Scientist: Which surface does this nanobody cover on its target, a BFN domain-containing protein from Bacillota?

The target is: MIEMYVKNVVFFEEGGGFAVLLCDKNNKMVLPIFIGPLEAQSIALALEKQKLPRPLTHDLIVEIMQKFSISIQKAIITDIKDGTYYAELYLRDYNNVISVIDSRPSDAIALALRVNCPIYMAPKLIEFTYKYEELIPQ

The starting binder is: QVQLQESGGGLVQPGGSLRLSCAASGFTSLFYRMSWVRQAPGEGREWVSSILLKNDRTYYADSVKGRFTIARDNVKNTLYLLMDSLKSDDTAVYYCARRGLGGSYDSWGQGTQVTVSS

Colleague: It covers a hydrophobic patch around the target's strand residues Phe12 and Phe34, nearby Glu14, and a glutamate-rich stretch from Glu127 to Leu135. Numbering is sequential along each chain, without an antibody scheme. Every structure and change in binding here is predicted, not measured.

Scientist: How does Leu52Lys in CDR2, with Leu101Ile in CDR3, compare with the start?

Colleague: It probably underperforms by a wide margin. Leu52 rests against target Tyr130 and Glu134, and Leu101 against target Phe12, Pro32, Phe34, Tyr130 and Leu135. The mutant cannot be placed reliably; either the new charge or the altered branching could spoil that packing.

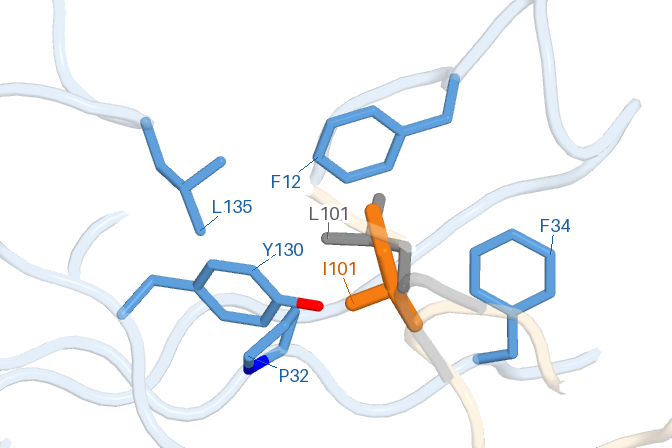
Leu101Ile is shown with the old side chain gray, the new one orange, and target Phe12, Pro32, Phe34, Tyr130 and Leu135 blue. Throughout, dashed lines are the polar contacts of just the one model drawn; only those that persist from model to model count as bonds in the text.

Scientist: How do Arg99Leu and Ser104Asp in CDR3 alter the interaction?

Colleague: It is predicted to be enhanced, making this the incumbent, our best design so far. Leu99 gives up arginine's salt bridge and hydrogen bond to target Glu127 but still meets target Phe128, whose ring may prefer a nonpolar neighbour. Asp104, like serine, only grazes target Gly83. Binder Leu30 and Arg33 gain hydrogen bonds, while Lys54 and Leu101 lose some packing. Neither mutation can be credited alone.

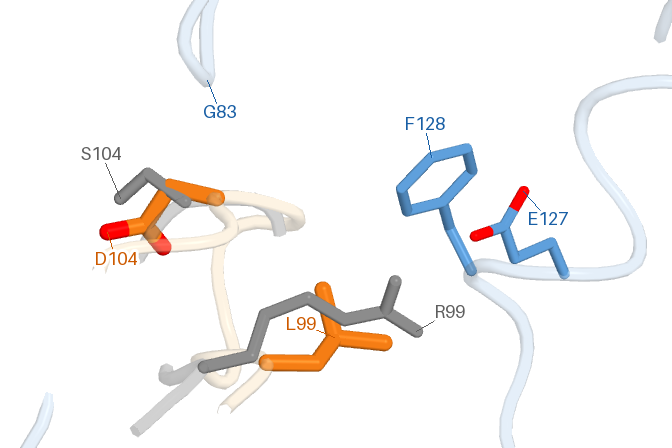
Arg99Leu and Ser104Asp appear with target Gly83, Glu127 and Phe128.

Scientist: Can Asp104Tyr out-bind that incumbent?

Colleague: No, it is expected to fall short. The ring adds packing against target Asp82 and Gly83, but binder Ser29 and Leu30 lose hydrogen bonds to target Glu14, and binder Arg33 loses one to target Phe128. Accommodating the bulk may displace CDR1.

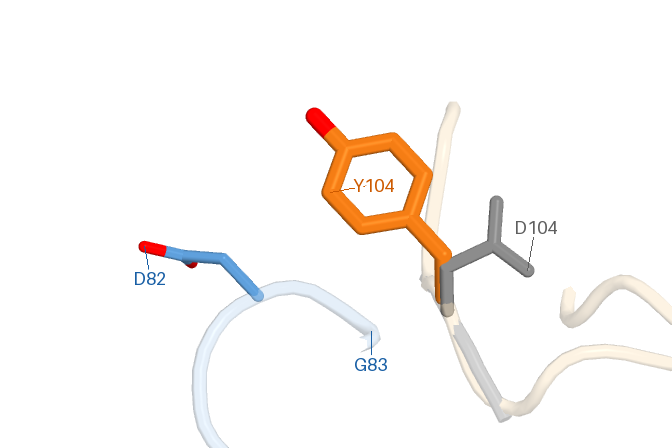
Asp104Tyr appears with target Asp82 and Gly83.

Scientist: What does Phe31Tyr in CDR1 do to the bound state?

Colleague: The modelled bound state is stabilised, so Tyr31 is kept. Both rings lie against target Glu14 and Leu135, with a backbone hydrogen bond to target Tyr130. These unchanged contacts don't explain the hydroxyl's benefit.

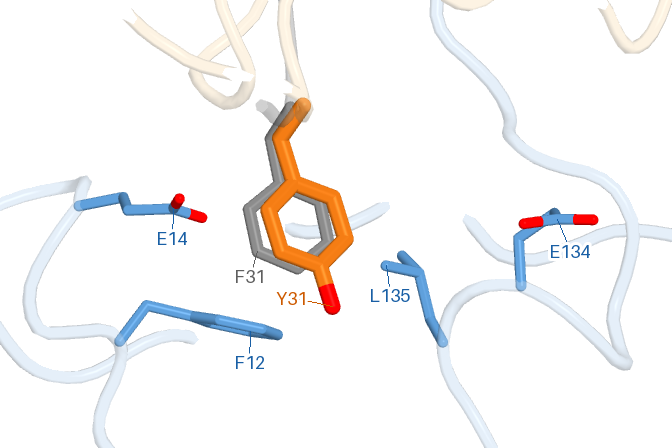
Phe31Tyr appears with target Phe12, Glu14, Glu134 and Leu135.

Scientist: Is the CDR2 mutant with Asn55His and Thr58Asp a stronger binder?

Colleague: No, it is predicted to be far weaker, with no trustworthy pose. In the incumbent, Asn55 hydrogen-bonds to target Glu134, and Thr58 makes a backbone hydrogen bond to target Lys131. Histidine may fit poorly, or aspartate may be repelled by this acidic stretch.

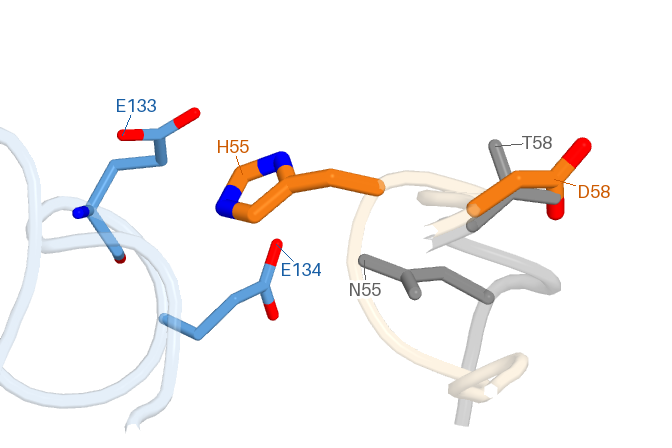
Asn55His and Thr58Asp are laid onto the incumbent's pose beside target Glu133 and Glu134.

Scientist: How do you rate Gly103Ile with Tyr105Asn in CDR3?

Colleague: The pair probably underperforms badly, and its placement is uncertain. Gly103 skims target Ile80, Gly83, Tyr85 and Phe128, where isoleucine might lack room. Tyr105 hydrogen-bonds to target Glu127 and lies against it and Phe128, coverage that the smaller asparagine is unlikely to provide.

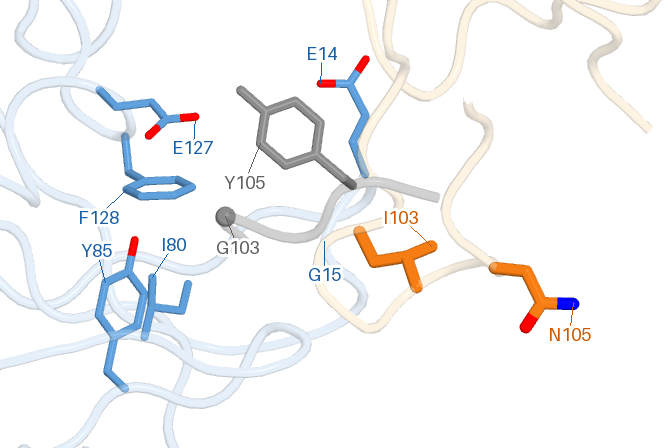
Gly103Ile and Tyr105Asn are laid onto the incumbent's pose beside target Glu14, Gly15, Ile80, Tyr85, Glu127 and Phe128.

Scientist: What happens to the interaction with Ser29Phe and Leu30His in CDR1?

Colleague: It is predicted to be greatly diminished, and no dependable pose emerges. Ser29 hydrogen-bonds to target Glu14, which binder Leu30 only brushes. Phenylalanine cannot replace that hydroxyl, and either new ring could crowd the loop.

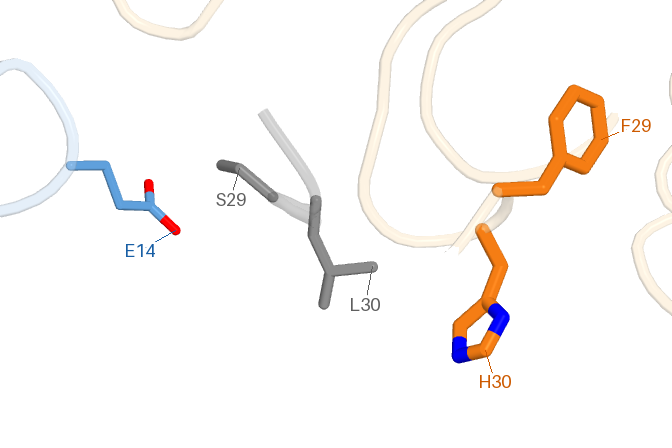
Ser29Phe and Leu30His are laid onto the incumbent's pose beside target Glu14.

Scientist: Can the reversion Tyr31Phe, with Tyr59Arg in CDR2, out-bind the incumbent?

Colleague: No, its computed binding falls far short. Position 31 keeps its contacts, though phenylalanine is already the less favored ring. Tyr59 lies against target Tyr130 and Lys131, hydrogen-bonding to the latter's backbone; arginine instead bonds to target Ile126 and Thr129. Binder Arg57 loses its salt bridge to target Glu133, and binder Thr58 its backbone bond, suggesting that CDR2 shifts.

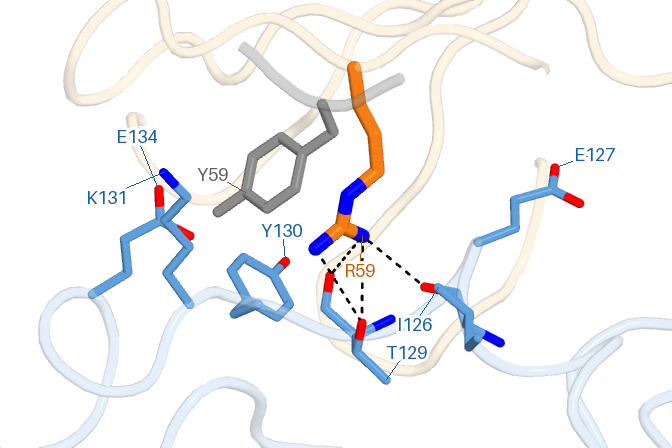
Tyr59Arg appears with target Ile126, Glu127, Thr129, Tyr130, Lys131 and Glu134.

Scientist: How would you characterise the bound state with Ser29Asn in CDR1 and Arg57Ile in CDR2?

Colleague: Its predicted stability is about the same, so the incumbent stays. Asn29 loses serine's hydrogen bond to target Glu14. Ile57 still touches target Lys131 but forfeits salt bridges to target Glu133 and Glu134. Removing arginine's repulsion with that lysine may compensate.

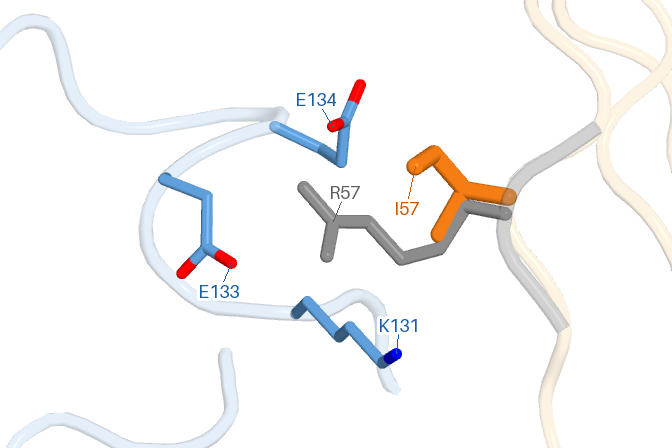
Arg57Ile appears with target Lys131, Glu133 and Glu134.

Scientist: Does Arg57Asp with Leu101Ile make a stronger binder?

Colleague: No, it is modelled as roughly equivalent and isn't kept. Asp57 loses the salt bridges and puts negative charge near target Glu134, while binder Tyr31 gains a backbone hydrogen bond to target Glu14. Ile101 preserves leucine's packing against target Phe12, Phe34 and Tyr130. That points to Leu52Lys as the earlier problem, although the backgrounds differ.

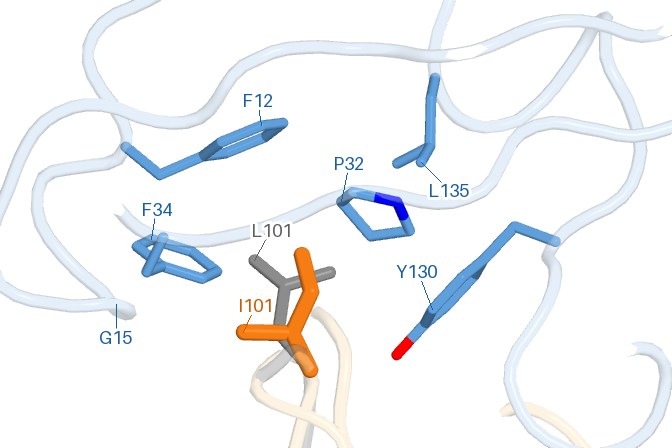
Leu101Ile appears with target Phe12, Gly15, Pro32, Phe34, Tyr130 and Leu135.

Scientist: How does Leu30Ser in CDR1, with Gly102Arg in CDR3, compare?

Colleague: It probably outperforms the incumbent, and replaces it. Position 30 still only brushes target Glu14. Gly102 has faint contacts with target Phe34, Ile80, Gly83 and Tyr85, whereas the long arginine lies against Phe34 and hydrogen-bonds to the backbone of target Gly15. Binder Tyr31 also gains its backbone bond to target Glu14. The new contacts plausibly help, but neither mutation is isolated.

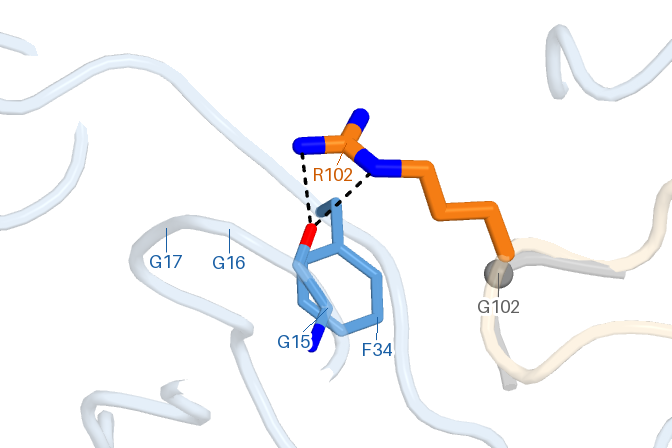
Gly102Arg appears with target Gly15, Gly16, Gly17 and Phe34.

Scientist: How do Ser30Gly and Arg33Glu in CDR1 change the interaction?

Colleague: It is expected to be sharply diminished, with no convincing placement. Arg33 rests on target Tyr130 and hydrogen-bonds to the backbone of target Phe128 and Thr129. Glutamate cannot donate those bonds and brings negative charge to an acidic region. Ser30 makes little contact, though glycine could also loosen the loop.

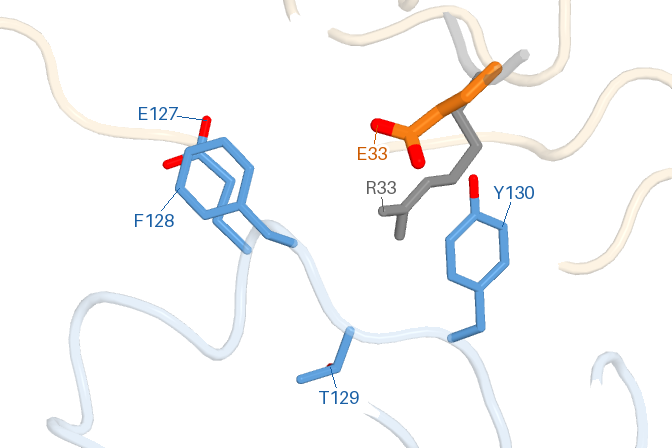
Arg33Glu is laid onto the incumbent's pose beside target Glu127, Phe128, Thr129 and Tyr130.

Scientist: Can Tyr59Phe in CDR2 out-bind the incumbent?

Colleague: No, it is predicted to fall far short. Without the hydroxyl, the bond to target Lys131's backbone disappears, and the ring leaves target Tyr130 and Lys131, merely grazing Thr129. Binder Tyr31 and Arg33 also lose hydrogen bonds, and framework Arg45 loses its salt bridge to target Glu127. The hydroxyl seems to position more than its own ring.

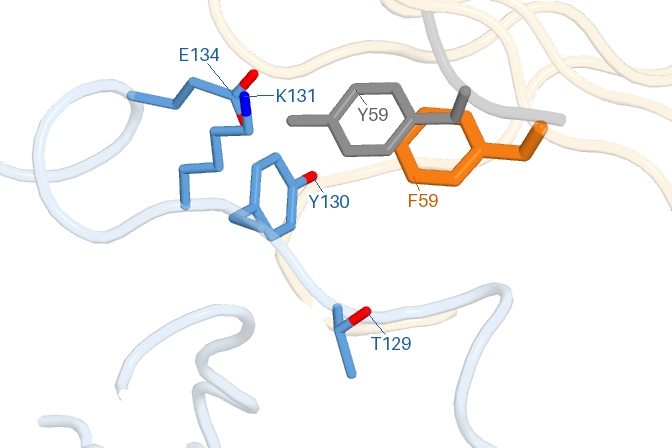
Tyr59Phe appears with target Thr129, Tyr130, Lys131 and Glu134.

Scientist: What is the impact of Asn55Glu in CDR2 with Gly100Gln in CDR3?

Colleague: The computed bound state is strongly destabilised. Position 55 trades a hydrogen bond to target Glu134 for likely repulsion, while position 100 stays in marginal contact with target Tyr130. New hydrogen bonds from binder Ser30 and Tyr59 don't compensate. The charge clash is the likelier cause, though losing glycine's flexibility may matter.

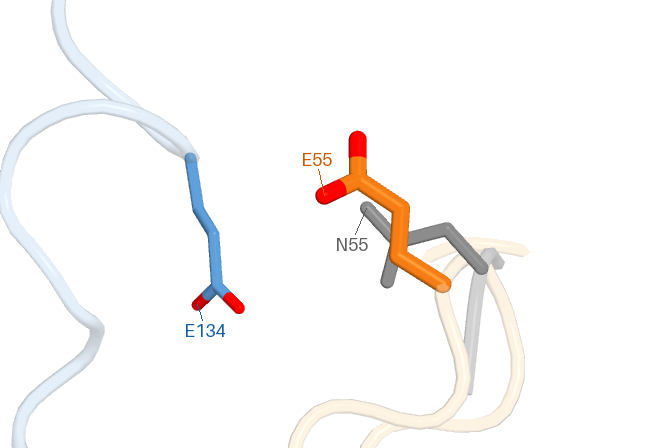
Asn55Glu appears with target Glu134.

Scientist: Is the CDR2 mutant Thr58Gln a stronger binder?

Colleague: No, it is predicted to be about equivalent, and Thr58 stays. Glutamine loses the backbone hydrogen bond to target Lys131 and hardly touches it, suggesting that bond is dispensable.

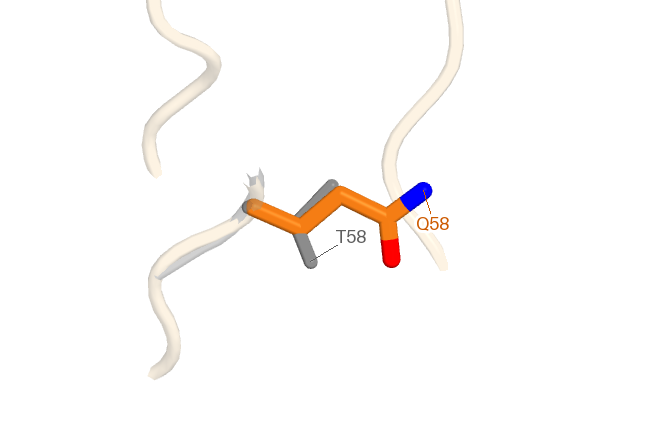
Thr58Gln appears with no target residue close enough to draw.

Scientist: Which design is best overall?

Colleague: The one carrying Leu30Ser, Phe31Tyr, Arg99Leu, Gly102Arg and Ser104Asp. It is predicted to bind far better than the start, with a confidently modelled interface.

Its sequence is: QVQLQESGGGLVQPGGSLRLSCAASGFTSSYYRMSWVRQAPGEGREWVSSILLKNDRTYYADSVKGRFTIARDNVKNTLYLLMDSLKSDDTAVYYCARLGLRGDYDSWGQGTQVTVSS

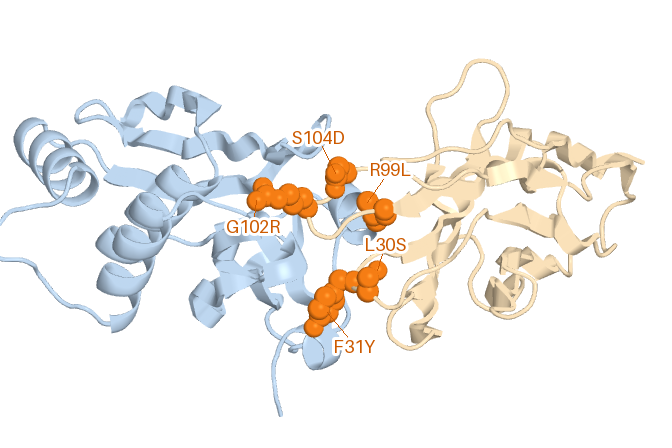
The final complex shows the target pale blue, the binder pale orange, and side chains differing from the start as orange spheres.

Scientist: What does this target want from a binder?

Colleague: The predictions favor hydrophobic packing combined with hydrogen bonds to the target's backbone. Binder Arg33, Tyr59 and Arg102 supply both, with the clearest evidence for Tyr59's hydroxyl. Elsewhere on the binder, they favor tyrosine at 31, leucine or isoleucine at 101 on the hydrophobic patch, and aspartate over tyrosine at 104. Paired mutations more tentatively support binder Leu52 against target Tyr130, binder Leu99 and Tyr105 against target Phe128, and neutral Asn55 beside target Glu134.

Salt bridges from binder positions 57 and 99 appear optional. The predictions disfavor mutants with glutamate at 33 or 55, lysine at 52, rings at 29 and 30, or bulk at 103, though each of those mutations comes with a partner that may share the blame.